A tyrosine at the end of a helix is the landmark of this site on NusB, a transcription antitermination protein from Mycoplasma. The rest of the site mixes helical hydrophobic side chains with polar and acidic ones, and the binder is a nanobody.

Target sequence: MSQTKSRMNVINVIYIAELTGEELTKFNIREDYDLSENELKALDWIIEKNLLLKKLITKFTKDSWKWERIAPLERAMLIFGAFELSFRDKKIVINEIVILAKKYIYEESYKFINAILDKVADYYESKKQN

Starting nanobody: QVQLVESGGGLVQAGGSLRLSCAASGFTVKYFLIAWYRQAPGKEREWVAAITYDSNFKKYADSVKGRFTISRDNAKNTVYLQMNSLKPEDTAVYYCYVYVKRSYWGQGTQVTVSA

Predicted structure:
């Protein structure tokens, strides 16, 4: 399974939660979904940090868009991107998420996703500096 | 152009079964999350079930879990909703849904469950 497909597998679980309004904590992920162990570990982390990830993203979207006006799939991509940026190289994460965005969402929206994830990456870098 | 066409609705007695079909065109269902929604008279449209690409993820609303099964036939570009143990409260217009650059809805198929 490619890393791109594995990212989309995780994004799709987040997408269902955003689409339905159900909390990820109520999902029976291991029983209801056919995920790899790495994908399950990513979701465990995203569930644990979900509020922090959303707060971080909304810090950078408030001037442009209310969270509820962002399409559920775009929200899922932002949440996953913010998660992956916490431990993976900025160029790799943003490139991979933009590839998925160009395939699945309205073309101009990938620019929005790119801009937000750039700001999230800059935030993480500012916290790492001595 | 993306289109979704639902079929398979009808009148059925409580405890019966129906299988709904959502025939898709203008995109390949294999690569997208497809969802079923329903709308009863006087109520808001509510989510029922979803299936992701390659069938790795299936999720159901609590009200239908254990009775409904979502599935996909990639060769026919079609998604199904198998509805078993039907109840009068399942009476609704059933819609399939996809997001391919924007949201698309089918026209709906009526399901009526009599006591």
């Amino acid at each position: 399974m490619s890393q791109t497909k594995s990212r989309m597998n995780v994004i799709n679980v987040i997408y269902i939660a955003e689409l339905t309004g159900e909390e990820l904590t109520k999902f029976n992920i291991r029983e209801d979904y056919d995920l790899s162990e790495n994908e399950l570990k990513a979701l465990d982390w995203i569930i644990e940090k979900n509020l922090l990830l959303k707060k971080l993203i909304t810090k950078f979207t408030k001037d442009s868009w209310k969270w509820e006006r962002i399409a559920p799939l775009e929200r899922a991509m932002l949440i996953f991107g913010a998660f992956e940026l916490s431990f993976r190289d900025k160029k790799i994460v943003i490139n991979e998420i933009v590839i998925l965005a160009k395939k699945y969402i309205y073309e101009e929206s990938y620019k929005f996703i790119n801009a937000i994830l750039d700001k999230v990456a800059d935030y993480y870098e500012s916290k790492k500096q001595n | 152009q993306v289109q979704l066409v639902e079929s398979g609705g009808g009148l059925v007695q409580a405890g019966g079964s129906l299988r709904l079909s959502c025939a898709a065109s203008g995109f390949t269902v294999k690569y997208f999350l497809i969802a079923w929604y329903r709308q009863a008279p006087g109520k808001e449209r509510e989510w029922v079930a979803a299936i992701t690409y390659d069938s790795n993820f299936k999720k159901y609303a609590d009200s239908v879990k254990g009775r409904f099964t979502i599935s996909r036939d990639n060769a026919k570009n079609t998604v199904y909703l198998q509805m078993n143990s039907l109840k009068p409260e399942d009476t609704a217009v059933y819609y399939c849904y996809v997001y391919v650059k924007r949201s698309y809805w089918g026209q709906g198929t009526q399901v009526t469950v009599s006591a």

That tyrosine is target Tyr104, with both chains numbered sequentially rather than by an antibody scheme. Every structure here, like every gain, loss or tie, is computed rather than measured. Each design builds on the current lead, initially the starting nanobody, and its mutations carry forward only if it takes the lead.

## Design 1: F57E and Y97G

Binder Phe57, in CDR2, lies against target Asn9, Asn12, Val13, Tyr33 and Leu35, while Tyr97, in CDR3, covers target Leu19. Should F57E and Y97G be adopted, the target is predicted to be held more weakly. No reliable pose emerges. Either putting charge on a partly greasy patch or uncovering the leucine could be responsible.

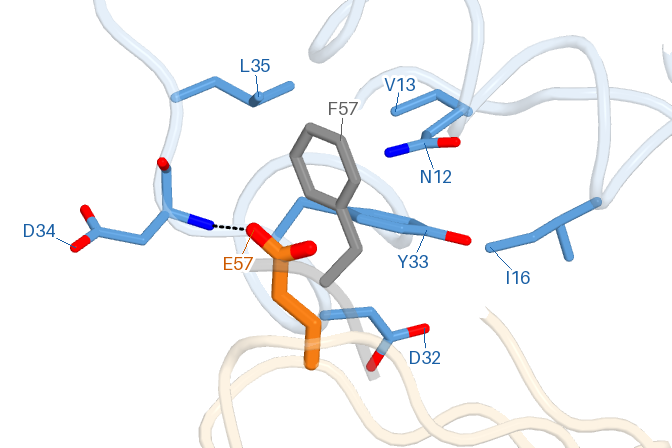
F57E, with the old side chain gray, the new one orange, and target residues including Val13, Tyr33 and Leu35 blue. Throughout, dashed lines are the polar contacts of just the one model drawn; the text follows the consensus of the predictions, so the two can differ.

## Design 2: Y99L

The binder is changed by Y99L, replacing a CDR3 ring that rests on target Ala71 and Ile105. What follows is a predicted impairment of binding. The complex cannot be placed with confidence, but leucine may lack the reach and flat face this spot needs.

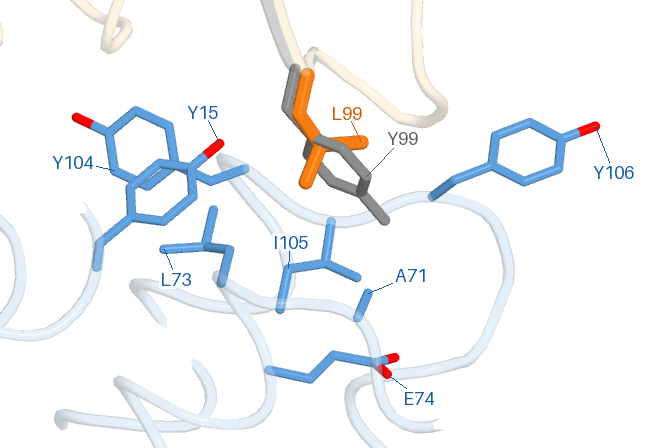
Y99L beside target Ala71, Leu73 and Ile105.

## Design 3: K59N

Lys59, in CDR2, runs along target Ile16 and Phe27 and forms a salt bridge with Glu22. For the K59N variant, computed affinity falls relative to the current lead. The pose is uncertain; short, polar asparagine probably supplies neither the packing nor the charge pairing.

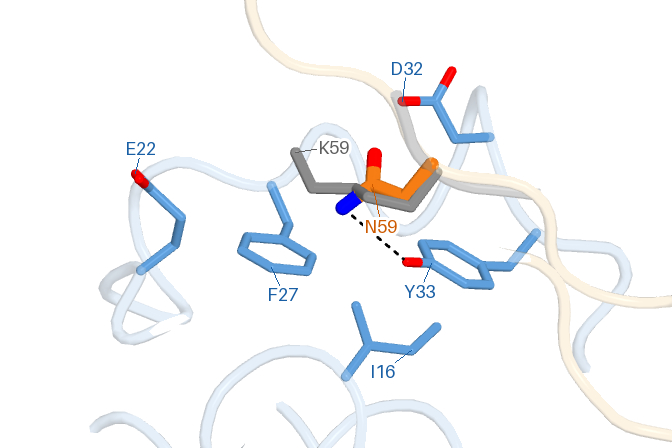
K59N with target Ile16, Glu22 and Phe27.

## Design 4: F57H

Binder Phe57 gives way to a smaller, more polar ring at the patch around target Val13, Tyr33 and Leu35. Once F57H is in the sequence, affinity is expected to be higher, and this becomes the current lead.

His57 leans on target Asp32 and hydrogen-bonds to its backbone. The nanobody shifts, bringing its Leu33 and Tyr37 to target Leu19 and its Trp47 to target Glu22, while its Thr52 and Tyr53 lose packing on target Asn12. The gain may owe as much to this reseating as to histidine itself.

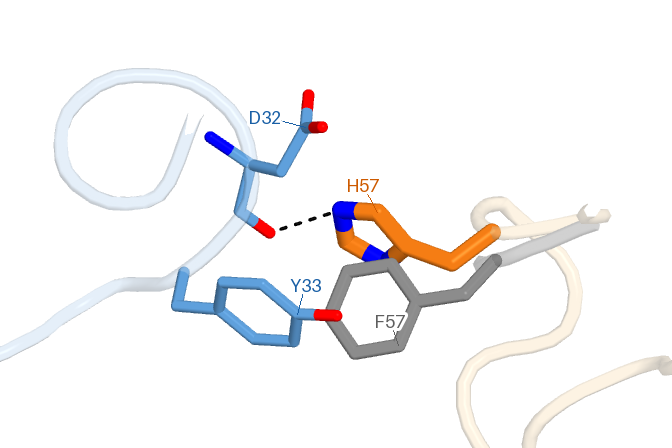
F57H near target Asp32 and Tyr33, with the old binder laid onto the new pose.

## Design 5: Y99P and Y104F

Binder Tyr99 now contacts target Ala71, Leu73 and Ile105 and hydrogen-bonds to Glu74; the binder's own Tyr104, also in CDR3, grazes target Tyr106. Y99P with Y104F is flagged in the prediction as probably far looser than the current lead. There is no dependable pose. Proline, which removes the aromatic ring and constrains the backbone, is the likelier culprit, though the mutations are not separated.

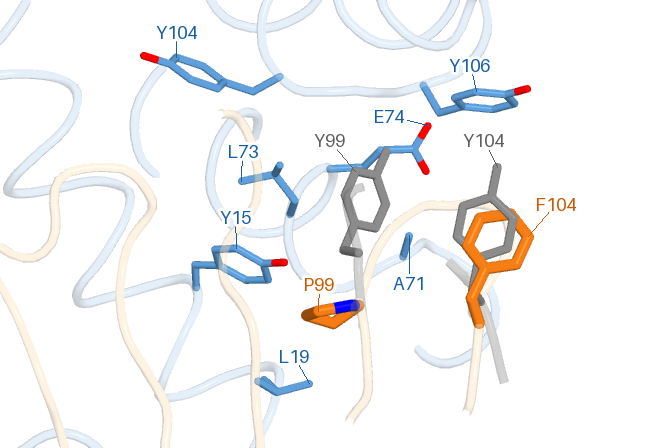
Y99P and Y104F with target Leu73, Glu74 and Tyr106.

## Design 6: K30E and F32L

Neither Lys30 nor Phe32, both in CDR1, keeps steady contact with the target in the current lead. The K30E, F32L form is predicted to grip more tightly, and it takes the lead.

The pose moves again. Leu32 nestles against target Met8, Leu73 and Tyr104, and binder Val29 also meets that tyrosine, which binder Glu30 only brushes. A good fit of leucine to this hydrophobic cluster is a plausible explanation, but the charge reversal may contribute.

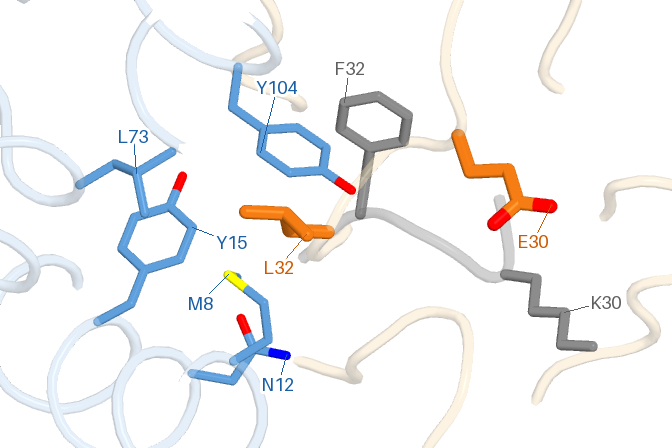
F32L and K30E near target Met8, Leu73 and Tyr104, with the old binder laid onto the new pose.

## Design 7: Y99H

In this pose, binder Tyr99 sits on target Ala71 and Leu73. Should Y99H be adopted, the modelled hold on the target will be far weaker. No trustworthy pose results, but a smaller, more polar ring presumably covers these nonpolar residues poorly.

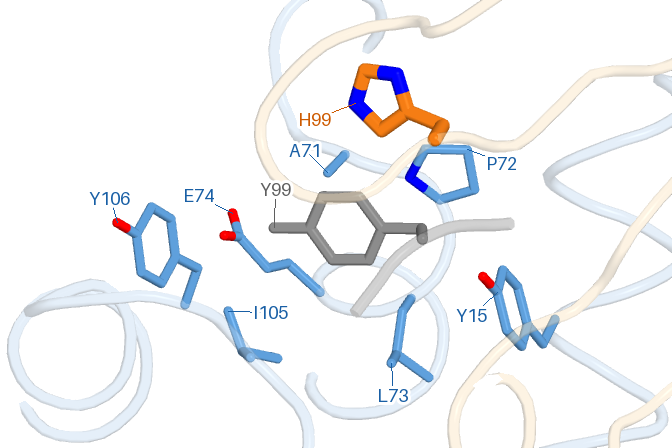
Y99H beside target Ala71, Leu73 and Glu74.

## Design 8: L32V and D54E

The binder is changed by L32V, at the cluster of target Met8, Leu73 and Tyr104, and by D54E, where a CDR2 aspartate makes a salt bridge and a backbone hydrogen bond to target Lys5. A large predicted impairment follows. The pose shifts, and neither new residue keeps steady contact. Both mutations preserve chemical character, so side-chain length seems to matter at one position or both.

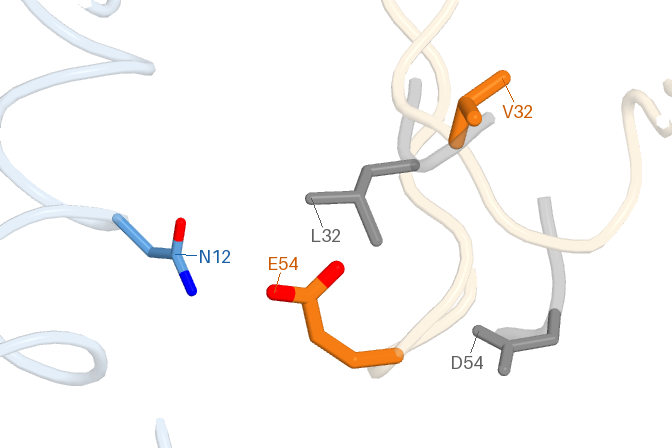
L32V and D54E near target Asn12, with the old binder laid onto the new pose.

## Design 9: E30M and D54N

Binder Glu30 skims target Tyr104, and binder Asp54 pairs with target Lys5. For the E30M, D54N variant, predicted affinity falls. Met30 stays just as peripheral, Asn54 lets go of the lysine, and binder Val29 and His57 lose some packing. The missing salt bridge is the simplest explanation, though it is not tested alone.

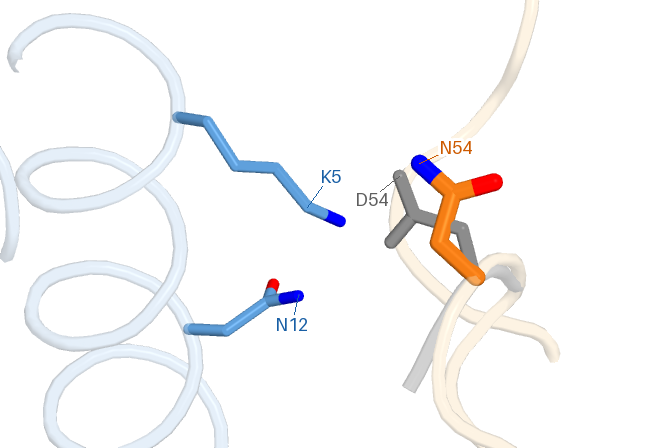
D54N with target Lys5 and Asn12.

## Design 10: H57M

Binder His57 by now rests on target Tyr33 and Leu35. Once H57M is in the sequence, computed affinity is higher, making this the current lead. Met57 keeps target Tyr33 and trades Leu35 for Asn9, Asn12 and Val13. Its flexible, nonpolar chain probably follows the helix surface better than a rigid imidazole.

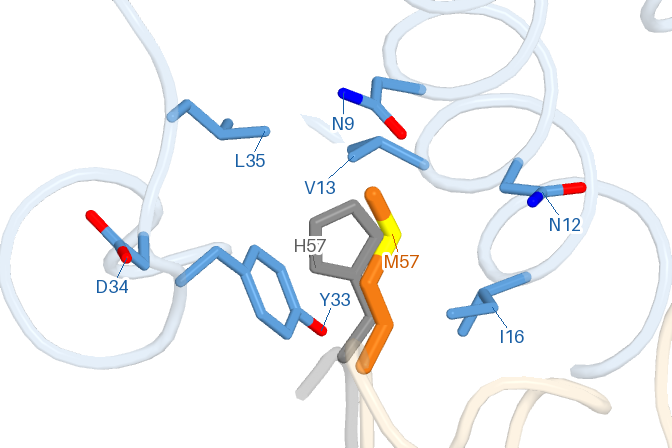
H57M among target Asn9, Asn12, Val13 and Tyr33.

## Design 11: Y99H with Met57 present

Binder Tyr99 lies on target Ala71 and Leu73 and again hydrogen-bonds to Glu74. The prediction flags Y99H as probably looser than the current lead. His99 only grazes target Tyr15, Leu73 and Tyr104, and binder Lys101 loses its packing on target Tyr104 and Ile105. Tyrosine may therefore also brace the neighbouring stretch of CDR3.

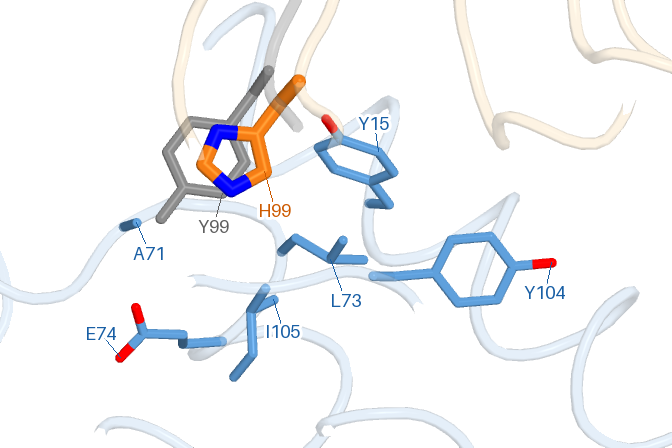
Y99H with target Tyr15, Leu73, Glu74 and Tyr104.

## Design 12: K59F

Binder Lys59 still spans target Ile16, Phe27 and Glu22. The K59F form is expected to grip about as tightly, so the current lead stands. Phe59 gives up the salt bridge but touches target Val13, Ile16, Phe27 and Tyr33, while framework Lys65 pairs with target Asp32. These gains apparently offset the loss, which asparagine could not do.

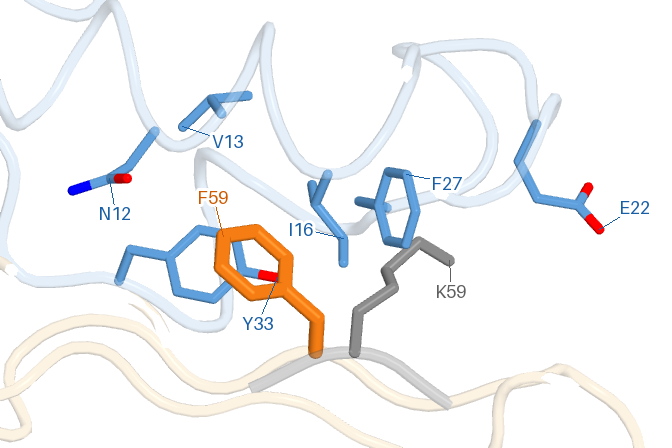
K59F among target Val13, Ile16, Phe27 and Tyr33.

## Design 13: Y31I

Tyr31, in CDR1, makes only glancing contact with target Tyr104. Should Y31I be adopted, the target is predicted to be held about equally tightly, and the mutation is not kept. Ile31 finds no steady partner, suggesting that this position lies outside the working interface.

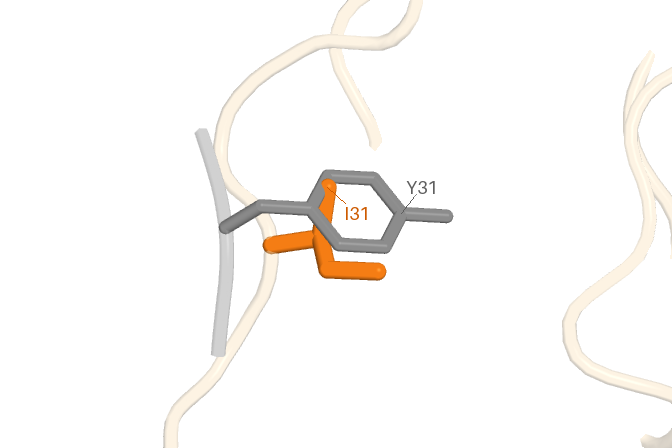
Y31I, with no target residue close enough to be drawn.

## Design 14: Y97V

The binder is changed by Y97V, shortening the side chain that covers target Leu19. What follows for modelled binding is a severe impairment. Val97 loses steady contact; binder Leu33 and Tyr99 take up the leucine, and Tyr99 abandons target Ala71, Leu73 and Glu74. Binder Tyr97 thus appears to help keep its neighbour in place.

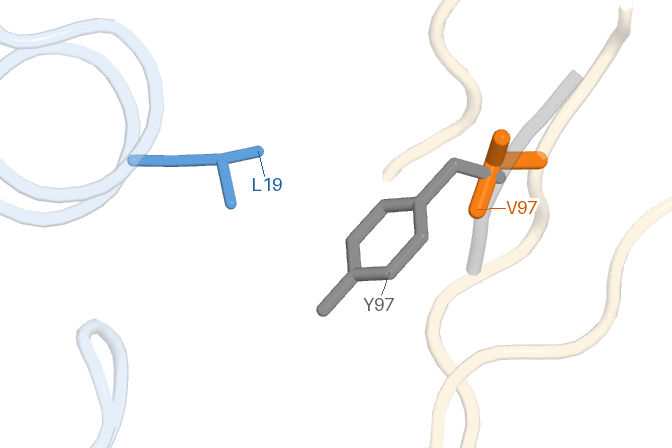
Y97V beside target Leu19.

## Design 15: L32I and M57F

Binder Leu32 contacts target Met8, Leu73 and Tyr104, while binder Met57 bridges the target's Asn9 to Val13 stretch and Tyr33. For the L32I, M57F variant, predicted affinity stays about level, leaving the current lead unchanged. Ile32 retains only target Tyr104, and Phe57 exchanges target Asn9 for Leu35. Both mutations may be neutral, or their effects may cancel.

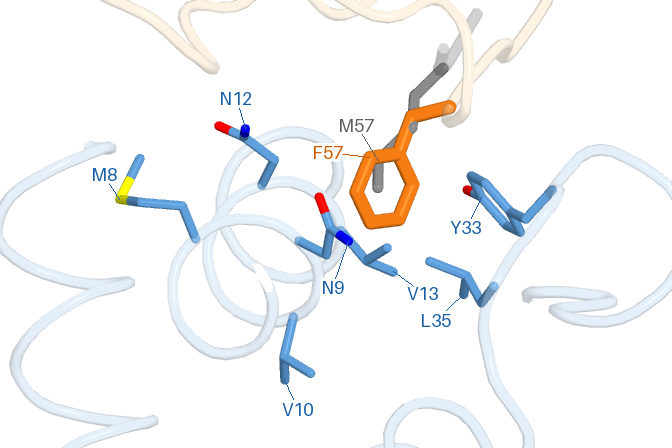
M57F with target Asn12, Val13, Tyr33 and Leu35.

## Design 16: L32Y

An aromatic ring replaces binder Leu32 against target Met8, Leu73 and Tyr104. Once L32Y is in the sequence, affinity is expected to be far lower. Tyr32 keeps only the target tyrosine, and binder Tyr99 also loses target Leu73. The ring is probably too bulky to seat in the cluster.

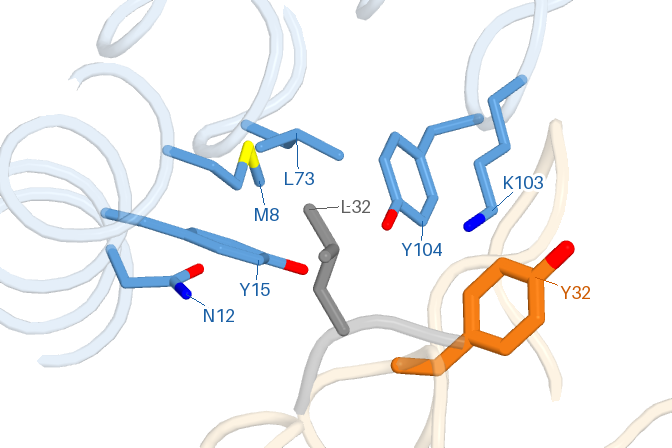
L32Y near target Met8, Leu73 and Tyr104.

## Design 17: T52I and Y99H

Thr52, in CDR2, touches target Asn12, and binder Tyr99 engages target Ala71, Leu73 and Glu74. T52I with Y99H is flagged as probably looser in the computed comparison. Ile52 adds target Ile16, but His99 again makes only faint contacts. The histidine likely explains the loss, given its showing alone.

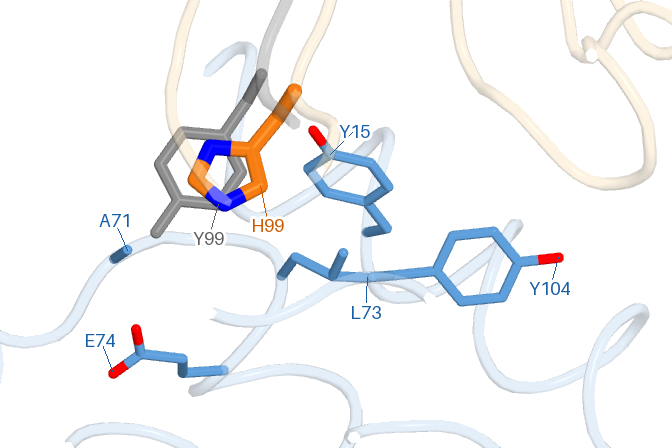
Y99H near target Tyr15, Leu73 and Glu74.

## Design 18: L32T

A small polar residue replaces binder Leu32 at target Met8, Leu73 and Tyr104. The L32T form is predicted to grip less tightly. Thr32 merely brushes the tyrosine, and seems too short and too polar to span the cluster.

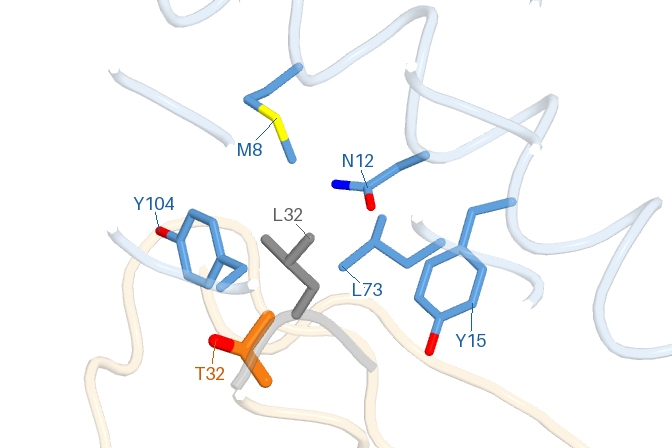
L32T with target Met8, Leu73 and Tyr104.

## What the target wants

The best design overall is design 10, which carries K30E, F32L and F57M relative to the start. It is predicted to bind far better than the starting nanobody, with a confidently modelled interface.

Final sequence: QVQLVESGGGLVQAGGSLRLSCAASGFTVEYLLIAWYRQAPGKEREWVAAITYDSNMKKYADSVKGRFTISRDNAKNTVYLQMNSLKPEDTAVYYCYVYVKRSYWGQGTQVTVSA

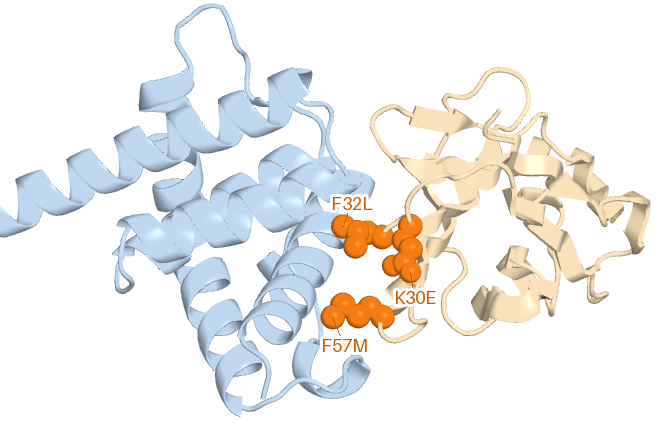
The final complex, with the target pale blue, the binder pale orange and side chains that differ from the start as orange spheres.

The predictions favor leucine at binder position 32, fitted against target Met8, Leu73 and Tyr104, and methionine at 57, lying between target Val13 and Tyr33. Isoleucine and phenylalanine, respectively, are tolerated there as a pair. In CDR3 they favor tyrosine at 97, over target Leu19, and at 99, where the ring covers target Ala71 and Leu73 within hydrogen-bonding reach of Glu74.

Binder position 59 does best with enough hydrocarbon to reach target Ile16 and Phe27, whether from lysine or phenylalanine. Binder Asp54 looks worth keeping, though only paired mutations test it, while position 31 appears permissive. The predictions argue against tyrosine or threonine at 32, asparagine at 59, and smaller side chains at 97 or 99.